Interviewer: A tryptophan stands out at one end of this site on the acyl carrier protein from Sulfuricurvum. Here are the sequences.

Target: MLLSEFKVLLKSVNLKKKEFAEMVKMSYGTVNSWGVEGRAEVPDWVEQFIANYIKAQKLDQIEKIIQDKRI

Starting binder, a 93-residue minibinder: MSALEELEALLKEMKSSPPSPSSQTKKQKELSEDSIALLEEAQKAAKKSGKPSKALLEILIEVQDIFIEMNKDILEPYEKAEAKEAKKKKKKS

This is the structural model for those sequences.
Amino acid sequence: MLLSEFKVLLKSVNLKKKEFAEMVKMSYGTVNSWGVEGRAEVPDWVEQFIANYIKAQKLDQIEKIIQDKRI
Amino acid sequence: MSALEELEALLKEMKSSPPSPSSQTKKQKELSEDSIALLEEAQKAAKKSGKPSKALLEILIEVQDIFIEMNKDILEPYEKAEAKEAKKKKKKS
Repeated sequence: MLLSEFKVLLKSVNLKKKEFAEMVKMSYGTVNSWGVEGRAEVPDWVEQFIANYIKAQKLDQIEKIIQDKRI
Repeated sequence: MSALEELEALLKEMKSSPPSPSSQTKKQKELSEDSIALLEEAQKAAKKSGKPSKALLEILIEVQDIFIEMNKDILEPYEKAEAKEAKKKKKKS
């Protein structure tokens, strides 16, 4: 995926690259190098990982709504 | 928004934005399909009863666990590579 797309995804979940690196147990240097000119592209698995993370967050919100008796 | 409204929005998003077939493993595809089936079951149960229930929460928690499992599966090759590299550094020191 493009670096611009990666930045948009991180913003959508309110994560910085360092926080994402910690979440996926990778070095900040590795994550910060992705999509930089002359460096490796952002891996395709990153898009799916963040998509699953977003879905889990949305489920957590729905569970809280149900716990508040608002169905 | 109500729980039903949020659930409907999530299902719509999941069905309209499937993962790339060329990069998806058999395990990822099966987990994705299971997640949709369970959420559809939850939606039907919530519409029918119209009441919050422990059974409904348990289905949603199961789906949440599926997404966590999908992400563990995605990361597994890279976690193994990181652990292997860390062991090499300890042996050199």

How do they meet?

Designer: The binder's third helix runs from target Trp45 and Phe49 past Leu59 to Ile66, with its first helix alongside. Every structure and outcome here is a computational prediction rather than a laboratory measurement.

Interviewer: The first trial changes binder leucine 4 to tyrosine, glutamine 28 to methionine and glutamate 79 to aspartate, one in each helix. How well does it bind?

Designer: Probably far less well. Positions 4 and 79 lose faint contacts with target Ile71 and Lys25, while Met28 grazes target Asn52. No single replacement can be blamed.

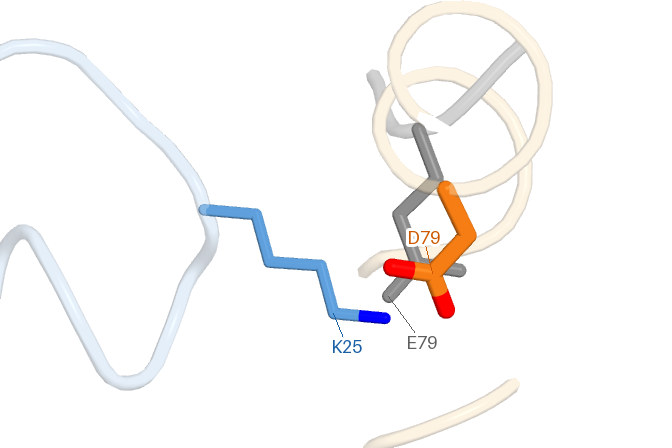
Glutamate 79 to aspartate near target Lys25, with the old side chain gray, the new orange and target residues blue. Here and below, any dashes link polar atoms that lie close in one sampled model; a bond that most other predictions lack is treated as absent in the text.

Interviewer: What happens with alanine 46 to phenylalanine in helix two, plus phenylalanine 67 to aspartate and leucine 75 to isoleucine in helix three?

Designer: Predicted binding deteriorates sharply. Phe67 covers target Lys55, Ala56 and Leu59, whereas aspartate manages only a backbone hydrogen bond to Asn52. Ile75 loses target Val24, and Phe46 finds no steady partner. Lost nonpolar packing may be the cost.

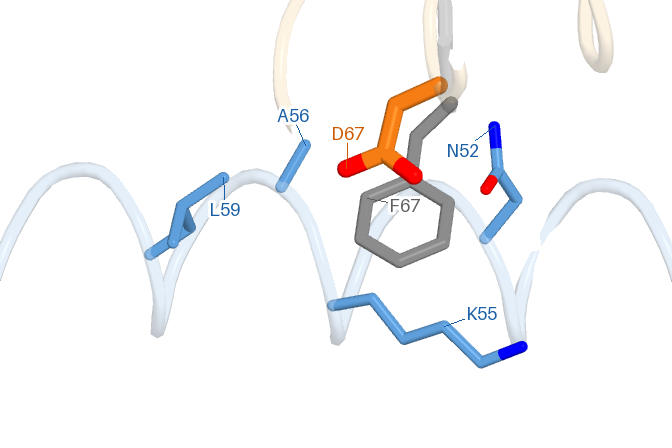
Phenylalanine 67 to aspartate, with target Asn52, Lys55, Ala56 and Leu59.

Interviewer: Is binding worse or better with loop lysine 51 to isoleucine, plus leucine 75 to tryptophan and glutamate 82 to threonine in helix three?

Designer: Predicted to be much worse, with no reliable placement on the target. Lys51 and Glu82 are peripheral, but Leu75 nestles against target Val24, Trp45 and Phe49, where tryptophan may be too bulky.

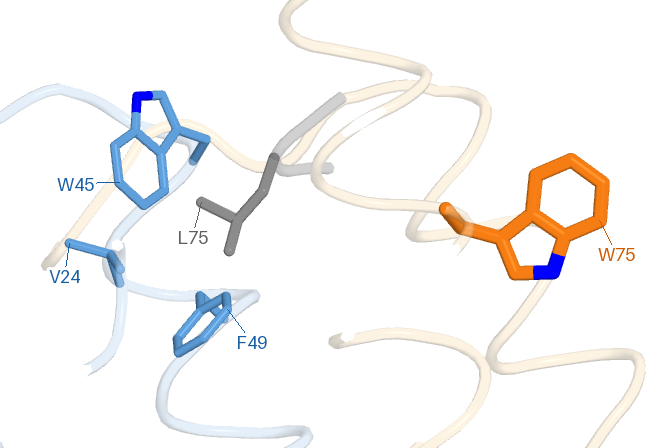
Leucine 75 to tryptophan, overlaid on the earlier pose, with target Val24, Trp45 and Phe49.

Interviewer: Does methionine 70 to glutamine, in helix three, leave affinity intact?

Designer: No, predicted affinity drops steeply, and the docking becomes uncertain. Met70 only brushes target Asn52, so the contacts don't explain this.

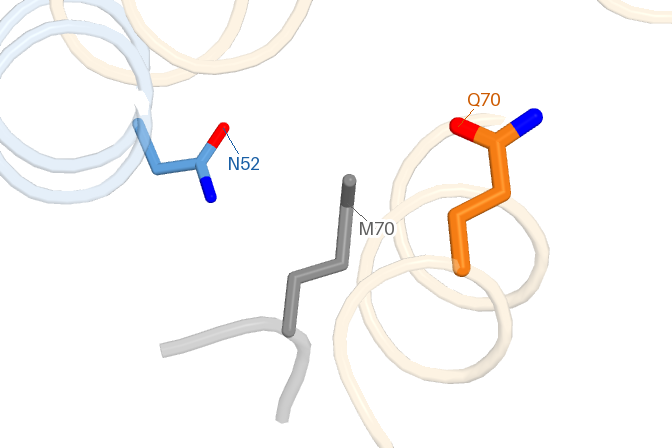
Methionine 70 to glutamine, overlaid on the earlier pose, with target Asn52.

Interviewer: After leucine 10 to tyrosine, in helix one, does binding go down?

Designer: Yes, it is predicted to fall. Tyrosine keeps leucine's contacts with target Lys55, Lys58 and Leu59, adding Ile62 and a hydrogen bond to the Lys55 backbone. However, binder Ala3, Met14 and Pro52 each lose a contact, so the larger ring may displace other parts of the interface.

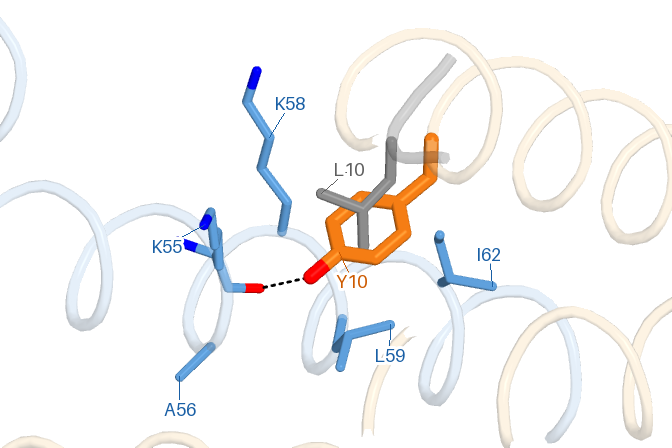
Leucine 10 to tyrosine, with target Lys55, Ala56, Lys58, Leu59 and Ile62.

Interviewer: How does it bind with leucine 7 to phenylalanine and glutamate 13 to threonine in helix one, plus leucine 57 to valine in helix three?

Designer: Probably far less well, and no dependable complex emerges. Threonine cannot reproduce Glu13's salt bridge to target Lys58. Phenylalanine might crowd target Ile62, and valine might fall short of Glu63, Ile66 and Gln67.

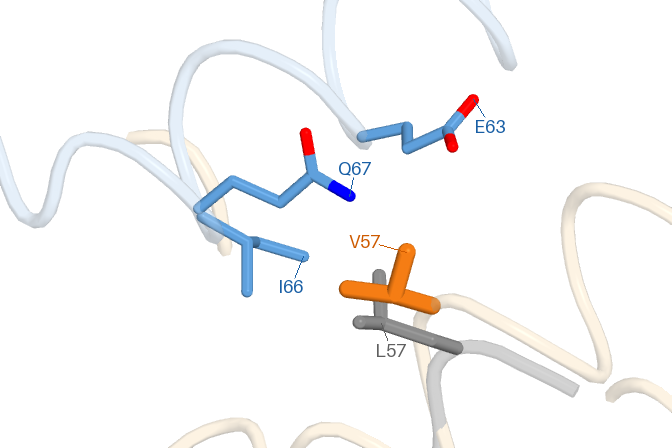
Leucine 57 to valine, with target Glu63, Ile66 and Gln67.

Interviewer: What happens with leucine 75 to tyrosine alone?

Designer: Predicted binding deteriorates greatly, leaving no credible arrangement. This isolates position 75, suggesting that the patch formed by target Val24, Trp45 and Phe49 suits leucine's shape better than a large ring with a polar tip.

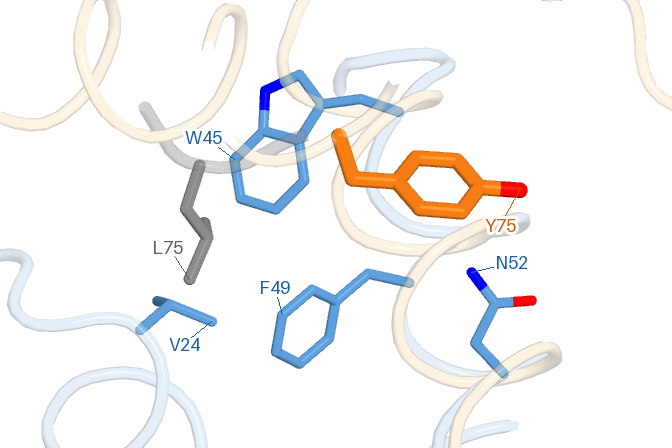
Leucine 75 to tyrosine, overlaid on the earlier pose, with target Val24, Trp45, Phe49 and Asn52.

Interviewer: Worse or better with leucine 39 to alanine, in helix two?

Designer: Much worse in the prediction, with the binder's placement unresolved. Leu39 hardly reaches target Leu59, so perhaps its real job is supporting the binder's own fold.

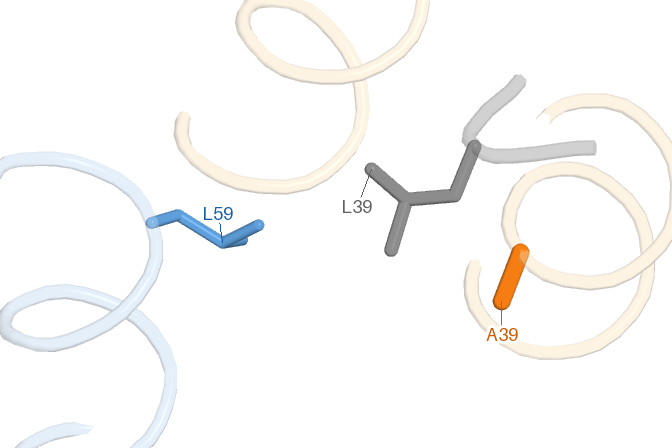
Leucine 39 to alanine, with target Leu59.

Interviewer: Does glutamate 6 to glutamine, in helix one, leave affinity intact?

Designer: Predicted affinity actually increases, making this the current lead. Both side chains lie against target Ile62, and a neutral amide may suit that nonpolar neighbor better than a charge. Binder Ala3 gives up target Ile66 but gains a backbone hydrogen bond with Ile71, while Pro52 picks up target Arg70.

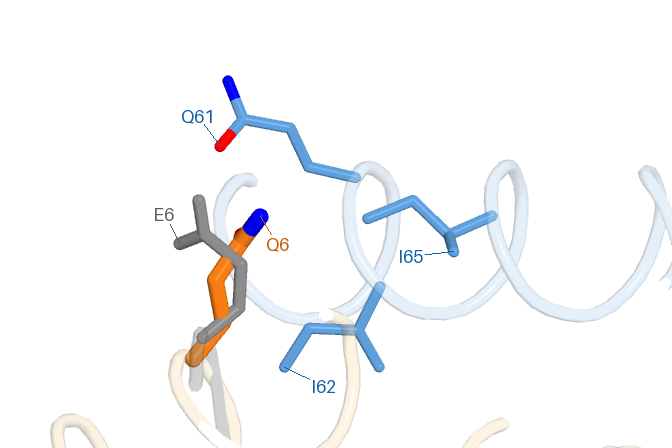
Glutamate 6 to glutamine, with target Gln61, Ile62 and Ile65.

Interviewer: Does binding go down after glutamate 13 to serine, leucine 75 to valine and glutamate 82 to lysine?

Designer: Yes, far down by prediction, with no trustworthy pose. Serine cannot form the salt bridge to target Lys58, valine offers less surface to Trp45 and Phe49, and lysine puts a like charge near Lys25. Any of these could contribute.

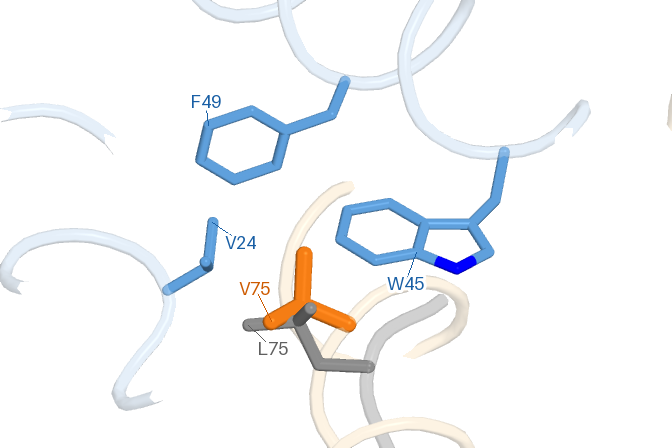
Leucine 75 to valine, with target Val24, Trp45 and Phe49.

Interviewer: How does it bind with leucine 7 to isoleucine, serine 32 to glycine and glutamine 64 to histidine, one per helix?

Designer: Probably better, and all three carry forward into the current lead. Gln64 touches target Ala56 and hydrogen-bonds to its backbone. Histidine instead spans Ala56, Leu59, Asp60 and Glu63, hydrogen-bonding to the last. Ile7 sits more firmly on target Ile62, while position 32 has no steady contact either way. Broader packing may outweigh the loss of backbone hydrogen bonds to target Ile71, but the credit cannot be divided.

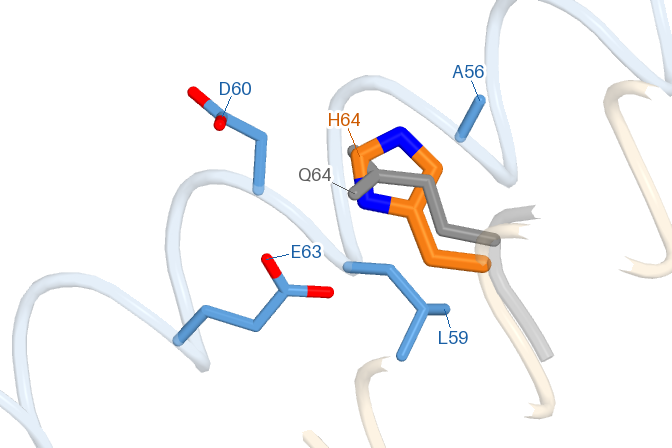
Glutamine 64 to histidine, with target Ala56, Leu59, Asp60 and Glu63.

Interviewer: What happens with isoleucine 7 to serine, alanine 46 to glutamate and loop glycine 50 to glutamine?

Designer: Predicted binding deteriorates badly, and the pose is undetermined. Small, polar serine probably leaves target Ile62 less covered. Ala46 and Gly50 only skim target Ile71, though larger residues could disturb the binder there.

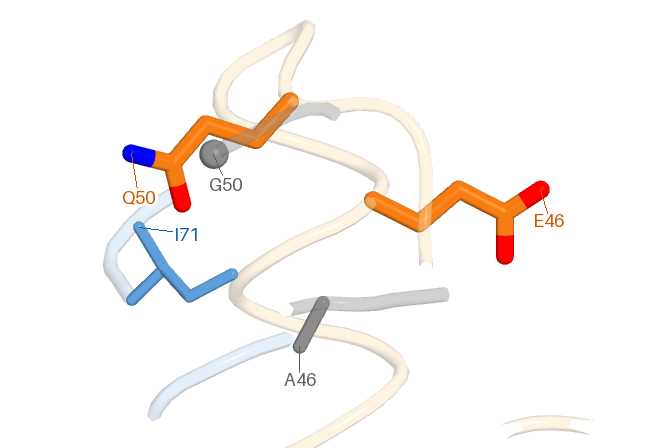
Alanine 46 to glutamate and glycine 50 to glutamine, overlaid on the earlier pose, with target Ile71.

Interviewer: Worse or better with methionine 14 to valine in helix one, loop serine 53 to threonine and leucine 60 to isoleucine in helix three?

Designer: Predicted to be far worse. Val14 adds target Lys58 to Lys55, Ile60 adds Glu63 to Leu59 and Ile62, and Thr53 still grazes Ile66. Binder Ala3 and Phe67 each lose a contact, but the cause is unclear.

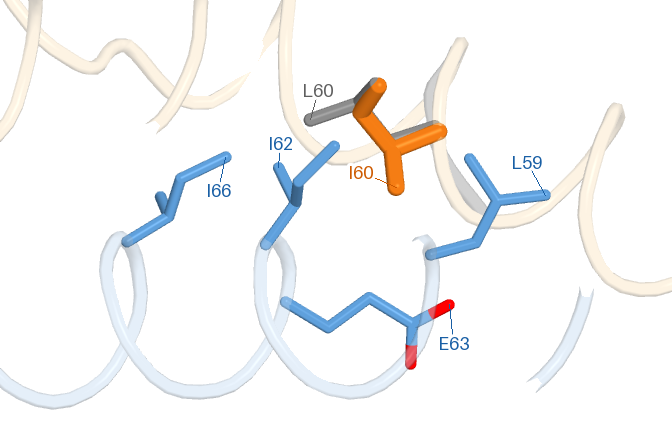
Leucine 60 to isoleucine, with target Leu59, Ile62, Glu63 and Ile66.

Interviewer: Is affinity intact with methionine 14 to valine and leucine 60 to isoleucine, now alongside loop serine 20 to lysine?

Designer: No, predicted affinity plunges and the binder shifts. Val14 leaves target Lys55, Ile60 trades Leu59 and Ile62 for a faint touch on Ile66, and binder Ala3 loses its packing. Position 20 makes no steady contact before or after.

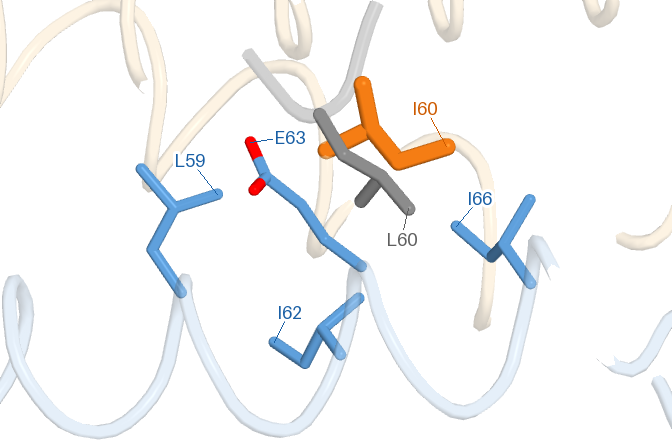
Leucine 60 to isoleucine, shown with target Leu59, Ile62, Glu63 and Ile66.

Interviewer: Does binding go down after proline 52 to tyrosine, in the loop before helix three?

Designer: Yes, heavily, according to the prediction. Proline fits against target Ile66, Lys69, Arg70 and Ile71, while tyrosine keeps only the first two. Proline's compact, rigid ring may shape the loop to receive the target's tail.

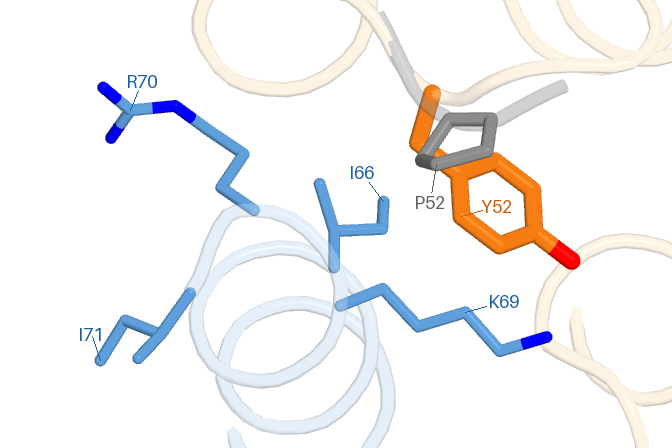
Proline 52 to tyrosine, with target Ile66, Lys69, Arg70 and Ile71.

Interviewer: How does it bind after threonine 25 to serine, in the loop before helix two?

Designer: Probably far less well. Neither residue steadily touches the target, so the contacts offer no explanation.

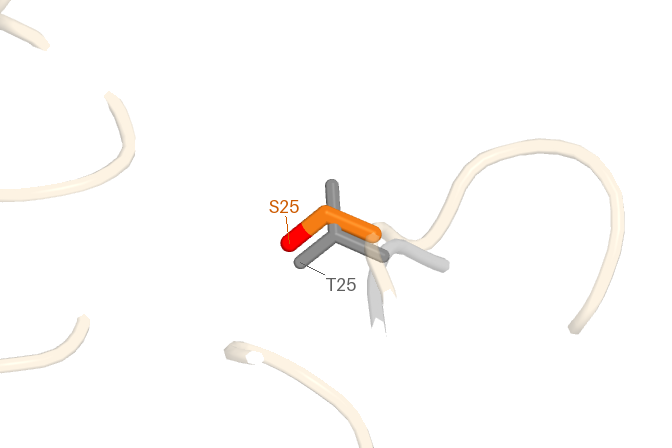
Threonine 25 to serine, with no target residue close enough to draw.

Interviewer: What happens with leucine 4 to glutamate and glutamine 6 to tyrosine in helix one, plus tyrosine 78 to phenylalanine in helix three?

Designer: Predicted binding deteriorates sharply. Tyr6 adds target Ile65, but binder positions 3, 4 and 52 all lose target Ile71. Phe78 still rests on target Trp45 but lacks the hydroxyl for its hydrogen bond. Either end of the interface could be responsible.

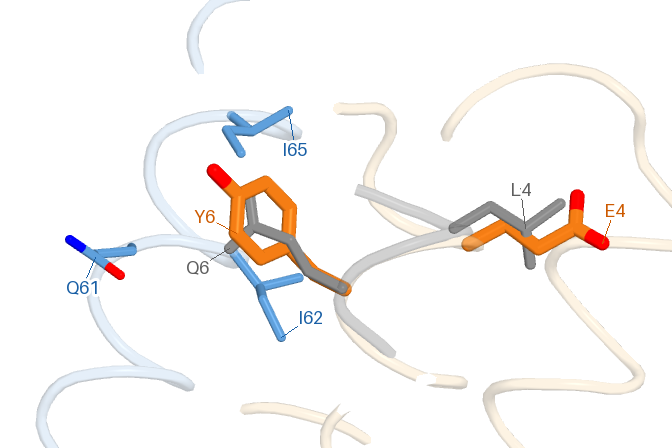
Glutamine 6 to tyrosine and leucine 4 to glutamate, with target Gln61, Ile62 and Ile65.

Interviewer: Worse or better with methionine 14 to valine alone?

Designer: Much worse, as predicted binding goes. Valine still meets target Lys55, but binder Ala3, Leu57 and Leu60 each lose a contact. Short, branched valine favors helices less than methionine does and may unsettle the packing. It could account for both earlier losses that include it, so isoleucine at 60 remains unjudged.

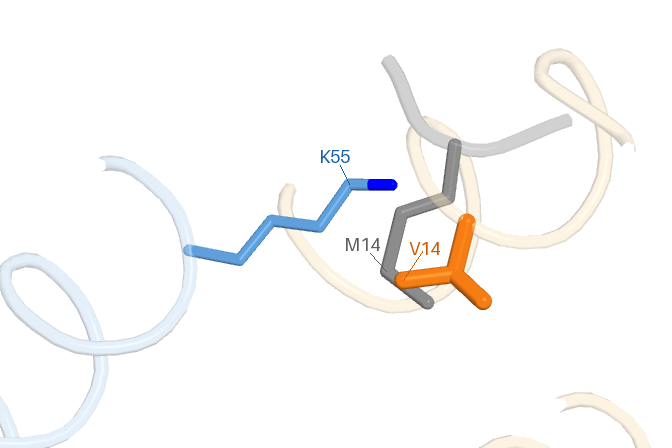
Methionine 14 to valine, with target Lys55.

Interviewer: Which design is best overall?

Designer: The one with glutamate 6 to glutamine, leucine 7 to isoleucine, serine 32 to glycine and glutamine 64 to histidine. It is predicted to bind far better than the start, with a confidently modelled interface.

Its sequence is: MSALEQIEALLKEMKSSPPSPSSQTKKQKELGEDSIALLEEAQKAAKKSGKPSKALLEILIEVHDIFIEMNKDILEPYEKAEAKEAKKKKKKS

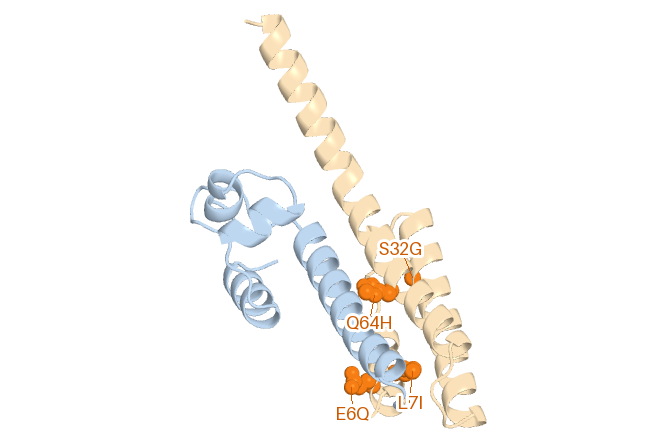
The final complex, with the target pale blue, the binder pale orange and side chains differing from the start as orange spheres.

Interviewer: So what does this target want?

Designer: The predictions favor closely fitted nonpolar side chains with a few polar anchors. At target Trp45 and Phe49, that means leucine at binder position 75, flanked by hydrogen-bonding Asn71 and Tyr78. Around target Leu59 and Ile62, the best design uses aromatic Phe67, aliphatic Ile7 and Leu60, and neutral Gln6. Binder His64 and Glu13 pair with target Glu63 and Lys58, flexible Met14 meets Lys55, and compact Pro52 holds the tail.

The clearest things to avoid are tyrosine at 10, 52 or 75 and valine at 14. The predictions also favor keeping binder Thr25, Leu39 and Met70, although they touch the target little or not at all.